User: The target is the molybdopterin synthase sulfur carrier subunit from Dehalococcoidia bacterium SM23_28_2, and the binder is a 94-residue minibinder.

Target sequence: MVKIKVKFFAALHDATGRRELNLQAQEGLTAGELYRDLCARFPRLADYGGGLMHSVNAEYVSPDHPLRDGDEVAFIPPVSGGTHAH

Starting binder: QISLNGFVLNLIDFYYKITGLPMVAKNHILNYVENGSDEDLIDVVAEIVKTEIKGFSKKLLKKMLKFLKKEKKKASKKAKILIKKAIKHVKDLL

Modelled complex:
């Protein structure tokens, strides 16, 4: 198990009701897989998967990037309605 | 006085000037300039700046710090909030 800190920005903060979440994840879980797991807990997150920027420890990463113990993961969505035009 | 949006546009231009490359997140930022709330723009750009400058040399960090301090002197209240956060991120890497 690895300890992860997740940061939620913009609409993701609204969708989860929080700016940060500390959690434990299975070793080898990727940043993209973490987001999908969070959608199970916070269903509104599913609305923002398109155009989502992933960063780990202030470095841009692909969704396939594996997470390690102590990682700080940031998810930066496009402005709300990225998949559902205004 | 420099508005929040004005500062963000100046920052994008300055980044290109000193690095020769656009910010990776430039289009994300512009989307927030056009369509986002001021609060979301501040929070998103502060995190993006932290990420975009992480690989900077000390020379580039000092250029960025000088730019940020100059902009702060002319900045609106909302722009100052973002600039102070950006200054903190630059200083953490120096």
């Amino acid at each position: 198990m690895v300890k992860i800190k997740v940061k939620f920005f913009a609409a993701l903060h609204d969708a989860t009701g929080r700016r940060e979440l500390n959690l434990q994840a299975q070793e080898g879980l990727t940043a993209g897989e973490l987001y999908r797991d969070l959608c199970a807990r916070f269903p509104r997150l599913a609305d923002y998967g398109g155009g989502l920027m992933h960063s780990v420890n202030a470095e841009y990463v692909s969704p396939d990037h594996p997470l390690r113990d102590g990682d700080e993961v940031a998810f930066i969505p496009p402005v709300s309605g990225g998949t559902h035009a205004h | 006085q420099i508005s929040l949006n004005g500062f963000v546009l100046n920052l994008i231009d300055f980044y290109y000037k000193i690095t020769g490359l656009p910010m990776v997140a430039k289009n994300h930022i512009l989307n927030y300039v056009e369509n986002g709330s001021d609060e979301d723009l501040i929070d998103v750009v502060a995190e993006i700046v932290k990420t975009e400058i992480k690989g900077f040399s000390k020379k580039l960090l000092k250029k960025m710090l000088k730019f940020l301090k100059k902009e702060k002197k002319k900045a609106s209240k909302k722009a100052k909030i973002l600039i102070k956060k950006a200054i903190k991120h630059v200083k953490d890497l120096l």

Where do they meet?

Model: The binder's second and third helices and nearby loops cover target strand residues, including Lys7, Met53 and Ile76, and target loops bearing Phe9, Ala10, Arg19, Asn57 to Tyr60 and Pro77 to Val79. Every structure and binding effect here is inferred by computation, not observed. Each trial is compared with the best design so far, called the reference.

User: Binder Glu52 lies against target Tyr60 and hydrogen-bonds to it. What does E52M do to predicted affinity?

Model: Lowers it sharply. The complex can no longer be modelled reliably, so the new contacts are unknown. Methionine lacks a carboxylate to accept the tyrosine's hydrogen bond, which may be why.

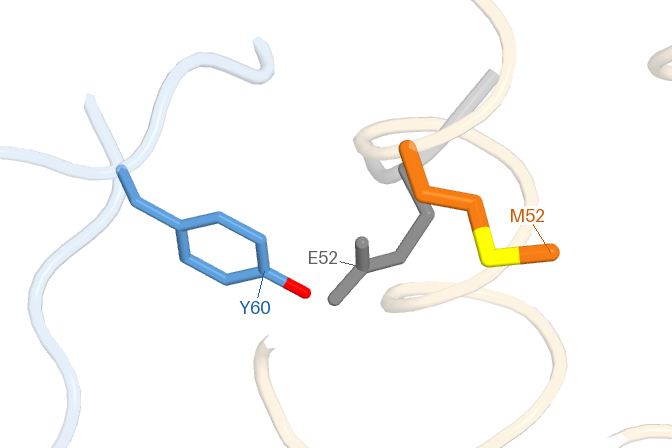
E52M near target Tyr60, with the old side chain gray, the new one orange and target residues blue. In every panel, a dashed line is a polar contact in that particular model; only those that persist from model to model count as bonds in the text.

User: True or false: with E52S, a small polar residue facing target Tyr60, predicted binding falls below the reference's.

Model: True, far below. Ser52 makes no lasting contact, and binder His28 loses its hydrogen bond to the target's Ile76 backbone. Serine is probably too short to reach the tyrosine.

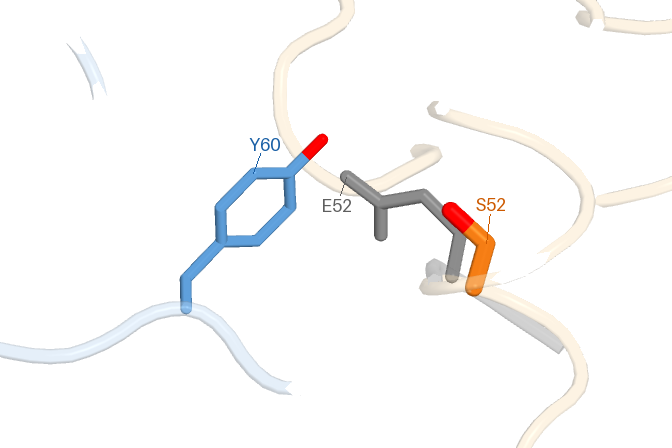
E52S beside target Tyr60.

User: In your opinion, does E52L, offering that same tyrosine a branched hydrophobic partner, push predicted affinity up or down?

Model: Down, steeply, and the binder's placement is uncertain. A greasy side chain apparently cannot replace glutamate's polar contact.

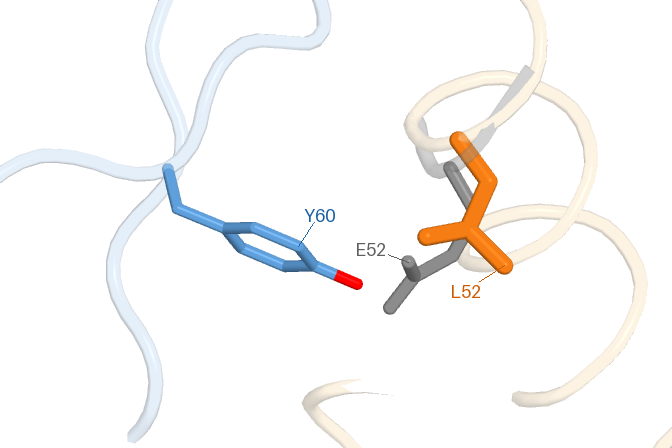
E52L overlaid on the reference's pose, with target Tyr60.

User: Binder Lys54 touches target Ala58 and Glu59 and hydrogen-bonds to the Asn57 backbone. Is the K54F variant predicted to hold on more tightly?

Model: Seemingly not; its grip stays similar. Phe54 gives up the hydrogen bond but still rests on both neighbours, so that bond looks dispensable here.

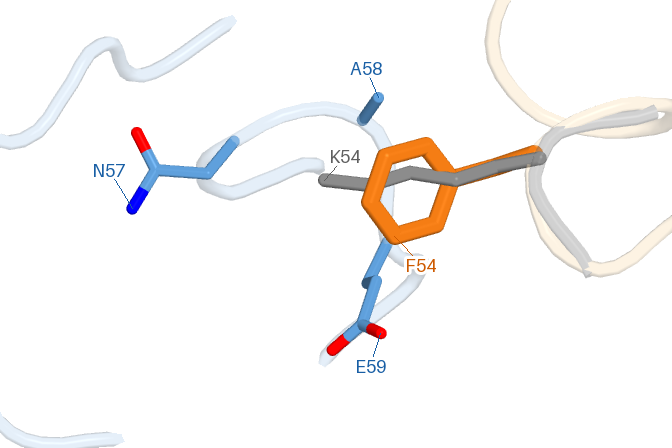
K54F with target Asn57, Ala58 and Glu59.

User: Binder Ala25, in a loop, touches target Met53. A25F: keep or toss, going by predicted binding?

Model: Toss; it worsens greatly. Phe25 reaches target Met53 and Tyr60, and binder Ile48 also meets Met53, but binder His28 loses both Met53 and its bond to the Ile76 backbone. The ring may crowd out the histidine.

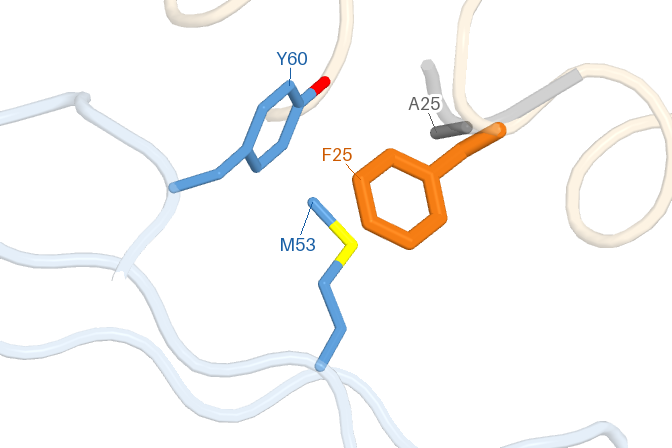
A25F with target Met53 and Tyr60.

User: Back to binder Lys54, alongside target Asn57 to Glu59. What does K54R do to computed affinity?

Model: Nothing meaningful. Arg54 keeps the backbone hydrogen bond and Ala58 contact, and forms a salt bridge with target Glu59. One long, positive side chain seems as good as the other.

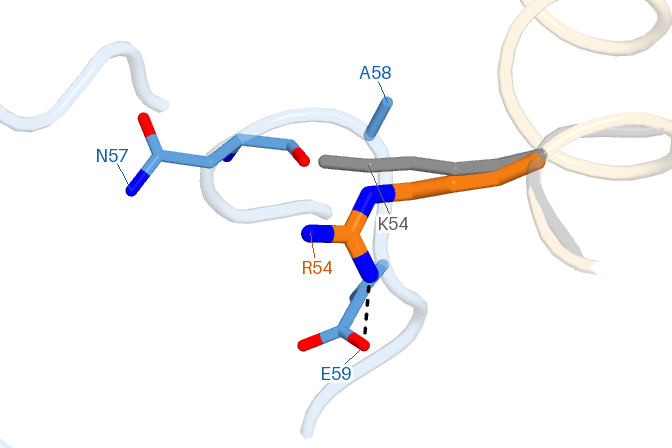
K54R with target Asn57, Ala58 and Glu59.

User: Binder Gly6, in the first helix, has no consistent target contact. True or false: G6E weakens predicted binding.

Model: False; it holds about level. Glu6 also stays clear of the target, which probably explains the indifference.

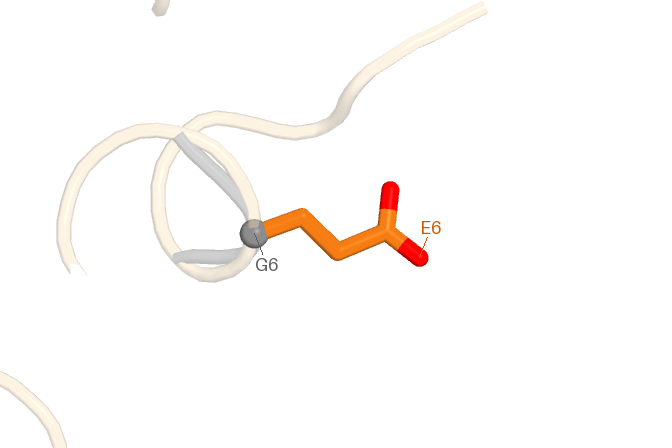
G6E, with no target residue near enough to draw.

User: Binder Thr51 sits against target Ala58, Glu59 and Tyr60. Would you say T51I moves predicted affinity up or down?

Model: Up, and T51I enters the reference. Ile51 keeps those contacts and adds target Ser55. Isoleucine branches like threonine but replaces the hydroxyl with hydrocarbon, which probably suits the alanine methyl and tyrosine ring better.

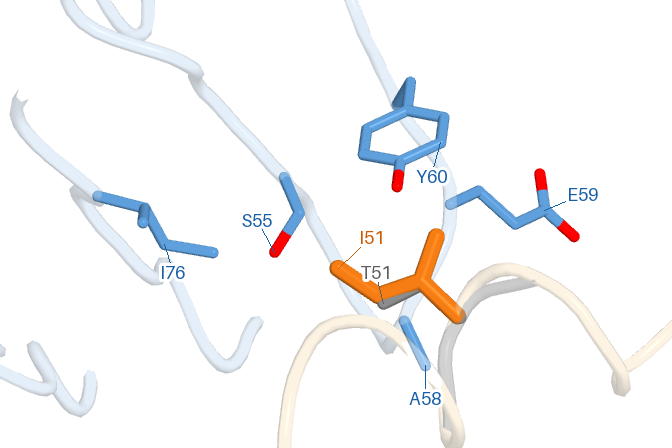
T51I with target Ser55, Ala58, Glu59, Tyr60 and Ile76.

User: Binder Ile48 only grazes target Tyr60 and Ile76. Does I48L give a tighter modelled hold?

Model: Seemingly not; it is much the same. Leu48 settles against Tyr60, but binder Glu47 leaves target Ile76, binder Ile51 leaves Ser55, and binder Tyr32 loses a hydrogen bond to the Pro78 backbone. Gain and losses may cancel.

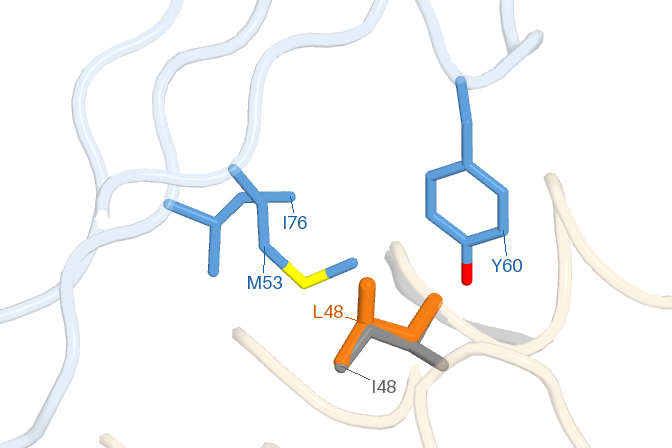
I48L with target Met53, Tyr60 and Ile76.

User: In this reference, binder Lys54 adds a salt bridge with target Glu59 to its earlier contacts. K54E: keep or toss?

Model: Toss; predicted binding worsens. Glu54 retains only target Ala58, and contacts shift elsewhere, with binder Asp40 nearing the like-charged target Asp14. Since neutral phenylalanine is tolerated earlier, repulsion from Glu59 is a likelier cause than the missing bridge alone.

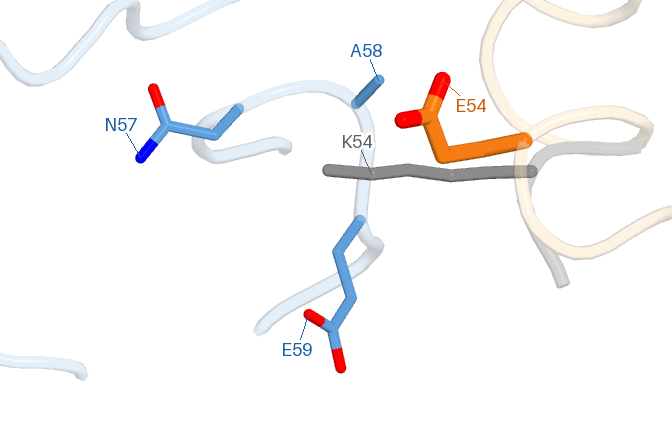
K54E with target Asn57, Ala58 and Glu59.

User: Binder Glu52 still hydrogen-bonds to target Tyr60. What does E52W do to expected affinity?

Model: Lowers it greatly. Trp52 finds no stable partner, and binder His28 loses target Pro78 and its bonds to the Ile76 and Pro77 backbones. Small, greasy and aromatic replacements all fare badly, suggesting that glutamate's reach and carboxylate both matter.

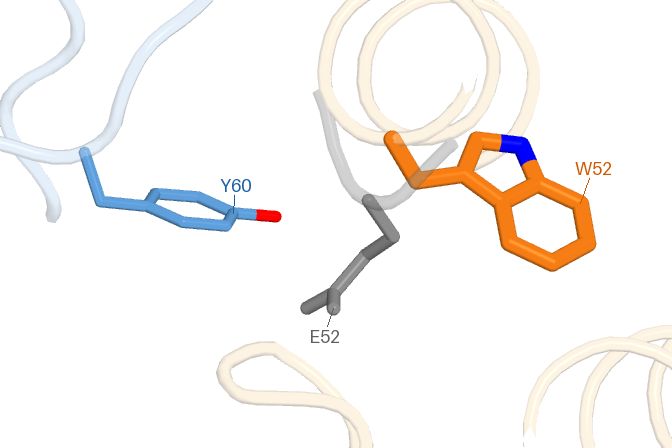
E52W beside target Tyr60.

User: Binder Asn35 touches target Val79. True or false: N35H is predicted to bind less well.

Model: False; about equally well. His35 also touches Val79, so either polar residue seems adequate. Elsewhere, binder Lys50 gains a salt bridge to target Glu72, while binder His28 and Asn31 lose hydrogen bonds to the target backbone.

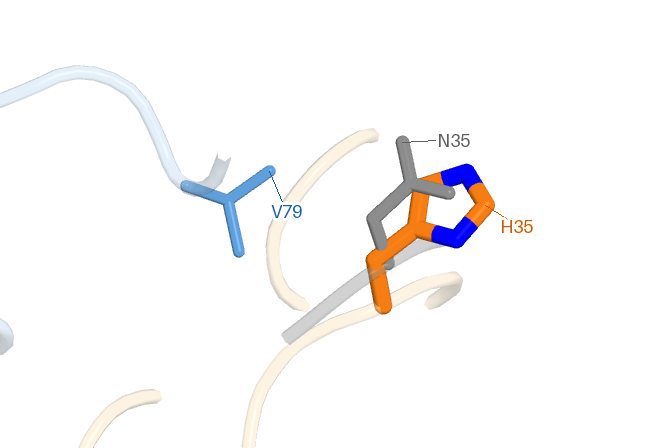
N35H beside target Val79.

User: Binder Gly36, in a loop, just brushes target Val79. What is your view of G36F: predicted affinity up or down?

Model: Up, so G36F joins T51I in the reference. Phe36 lies against target Ala10 and Pro77, probably covering nonpolar surface that glycine leaves bare. Binder Asp43 and Val44 gain target Phe9. Binder His28 gains Val79 but loses its bonds to the Ile76 and Pro77 backbones, and binder Ala25 leaves Met53.

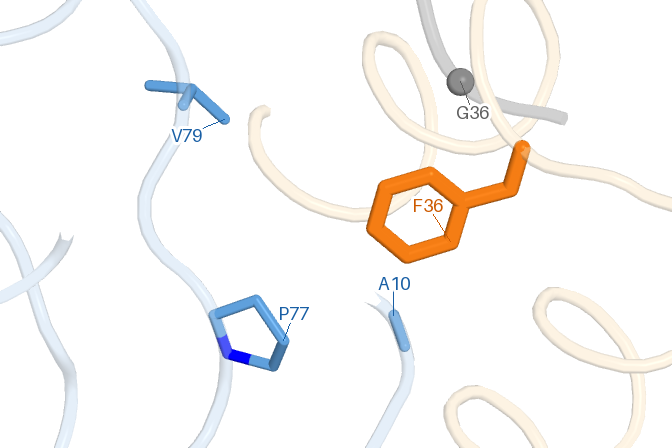
G36F with target Ala10, Pro77 and Val79.

User: Binder His28 now nestles against target Met53, Pro78 and Val79. Is H28F predicted to grip more tightly?

Model: Seemingly not; the grip loosens a lot. Phe28 touches target Met53, Ile76, Pro77 and Pro78, while binder Tyr32 and Phe36 lose Pro77 and binder Val44 loses Phe9. The larger, nonpolar ring may displace its neighbours, and may sit poorly beside the target's backbone groups.

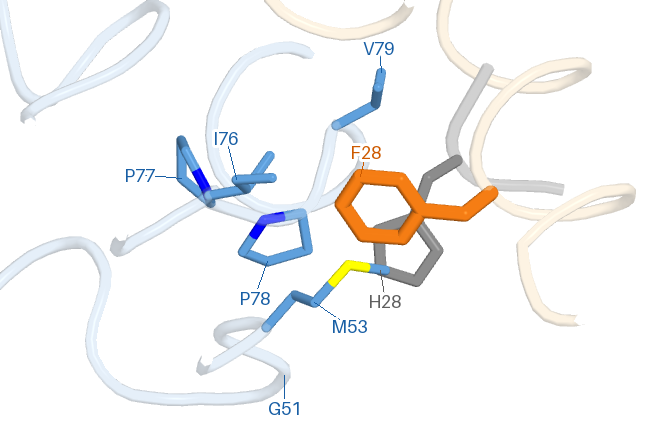
H28F with target Gly51, Met53 and Ile76 to Val79.

User: Binder Asp40 rests on target Ala10. D40F: keep or toss?

Model: Toss; computed binding is far worse. Phe40 touches more of the target, adding Ala11 and Asp14, though binder Glu47 loses Ala74. The contacts don't clearly explain so large a drop.

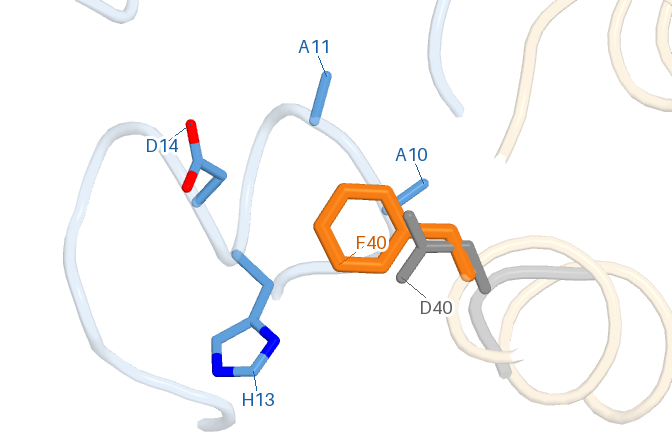
D40F with target Ala10, Ala11, His13 and Asp14.

User: Binder Lys54 retains its ties to target Asn57, Ala58 and Glu59. What does K54Y do to predicted affinity?

Model: Lowers it sharply. Tyr54 touches only Ala58, which binder Lys50 now loses. Like glutamate, and unlike phenylalanine or arginine, tyrosine parts from Glu59, so that contact may matter. The phenylalanine trial uses an earlier reference, however, so the hydroxyl can't be singled out.

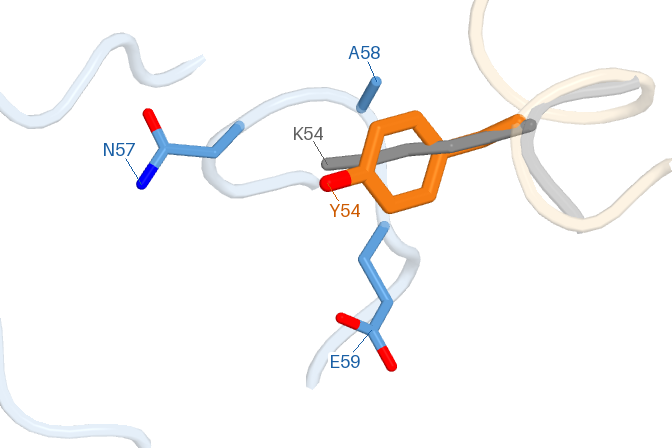
K54Y with target Asn57, Ala58 and Glu59.

User: Binder Ile51 lies against target Ala58, Glu59 and Tyr60. True or false: with Phe36 present, I51T lowers predicted binding.

Model: True. Thr51 touches the same residues, which suggests that isoleucine's advantage lies in its greasier surface rather than in extra partners.

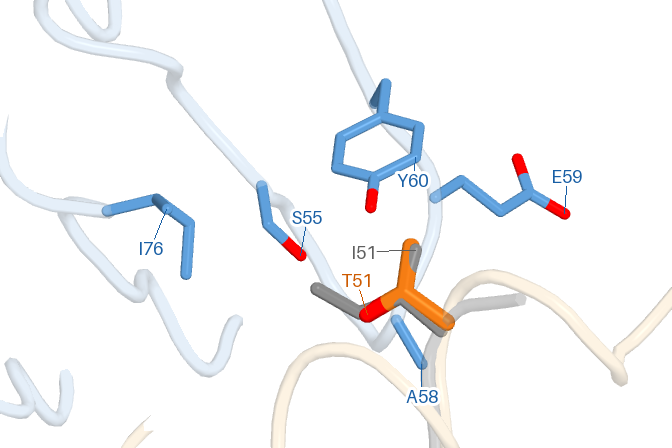
I51T with target Ser55, Ala58, Glu59, Tyr60 and Ile76.

User: Binder Glu39 forms a salt bridge with target Arg19. Do you think E39Y sends modelled affinity up or down?

Model: Down, by a wide margin. Tyr39 has no persistent target contact. The lost bridge, the lost charge or the added bulk could each contribute.

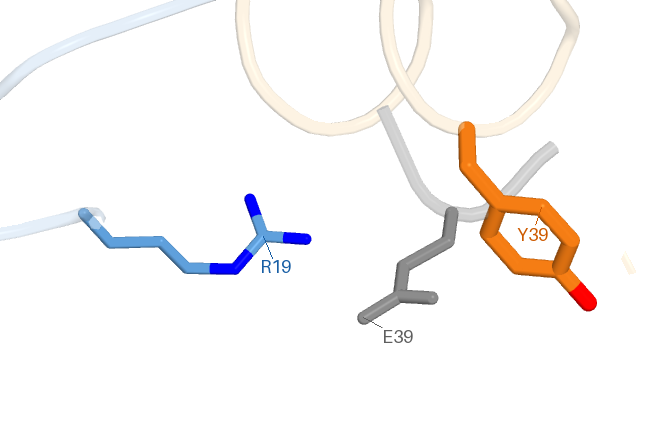
E39Y beside target Arg19.

User: And E39D, shortening the acid that pairs with target Arg19? Is that variant expected to hold on more tightly?

Model: Seemingly not; its grip stays similar. Asp39 also loses the bridge, so that loss alone cannot explain the tyrosine result. A negative charge near the arginine, or simply a modest size, may be enough.

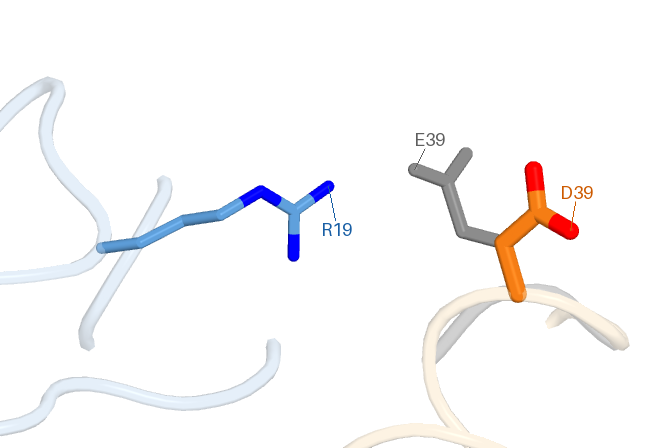
E39D beside target Arg19.

User: Which design comes out best overall?

Model: G36F+T51I, which is predicted to bind far better than the start and has a confidently modelled interface.

Final binder: QISLNGFVLNLIDFYYKITGLPMVAKNHILNYVENFSDEDLIDVVAEIVKIEIKGFSKKLLKKMLKFLKKEKKKASKKAKILIKKAIKHVKDLL

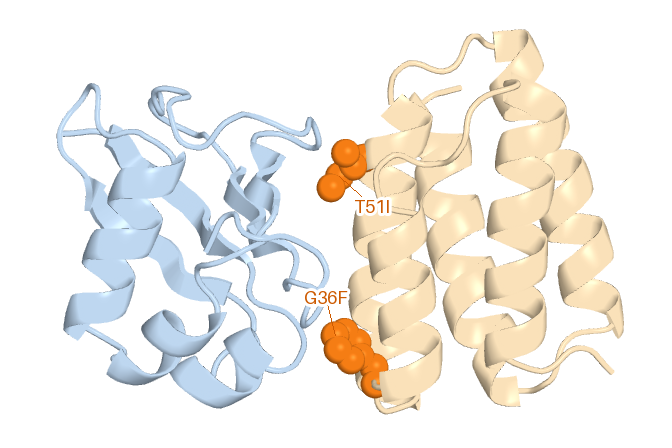
The final complex, with the target pale blue, the binder pale orange and the side chains changed from the start as orange spheres.

User: So what does this target want from a binder?

Model: The predictions favor hydrophobic side chains at particular spots: phenylalanine at binder position 36, over target Ala10 and Pro77, and isoleucine at 51, against target Ala58 to Tyr60.

They also favor keeping several polar binder residues. Glu52, hydrogen-bonded to target Tyr60, tolerates none of the replacements tried. His28 suits the patch around target Met53 and Pro78 better than phenylalanine does. Position 39 takes either acid near target Arg19. Position 54 does well with side chains that stay against target Glu59: lysine, or in the starting design arginine or phenylalanine. Binder Asp43 and Glu47 form salt bridges with target Arg19 and Lys7, though no trial tests them. Positions 6, 35 and 48 accept the substitutions tried, without predicted gain.

The predictions argue against phenylalanine at binder positions 25, 28 and 40, tyrosine at 39 and 54, and glutamate at 54. A larger ring often touches more of this target yet lowers predicted binding, so added bulk looks most promising where it covers bare nonpolar surface.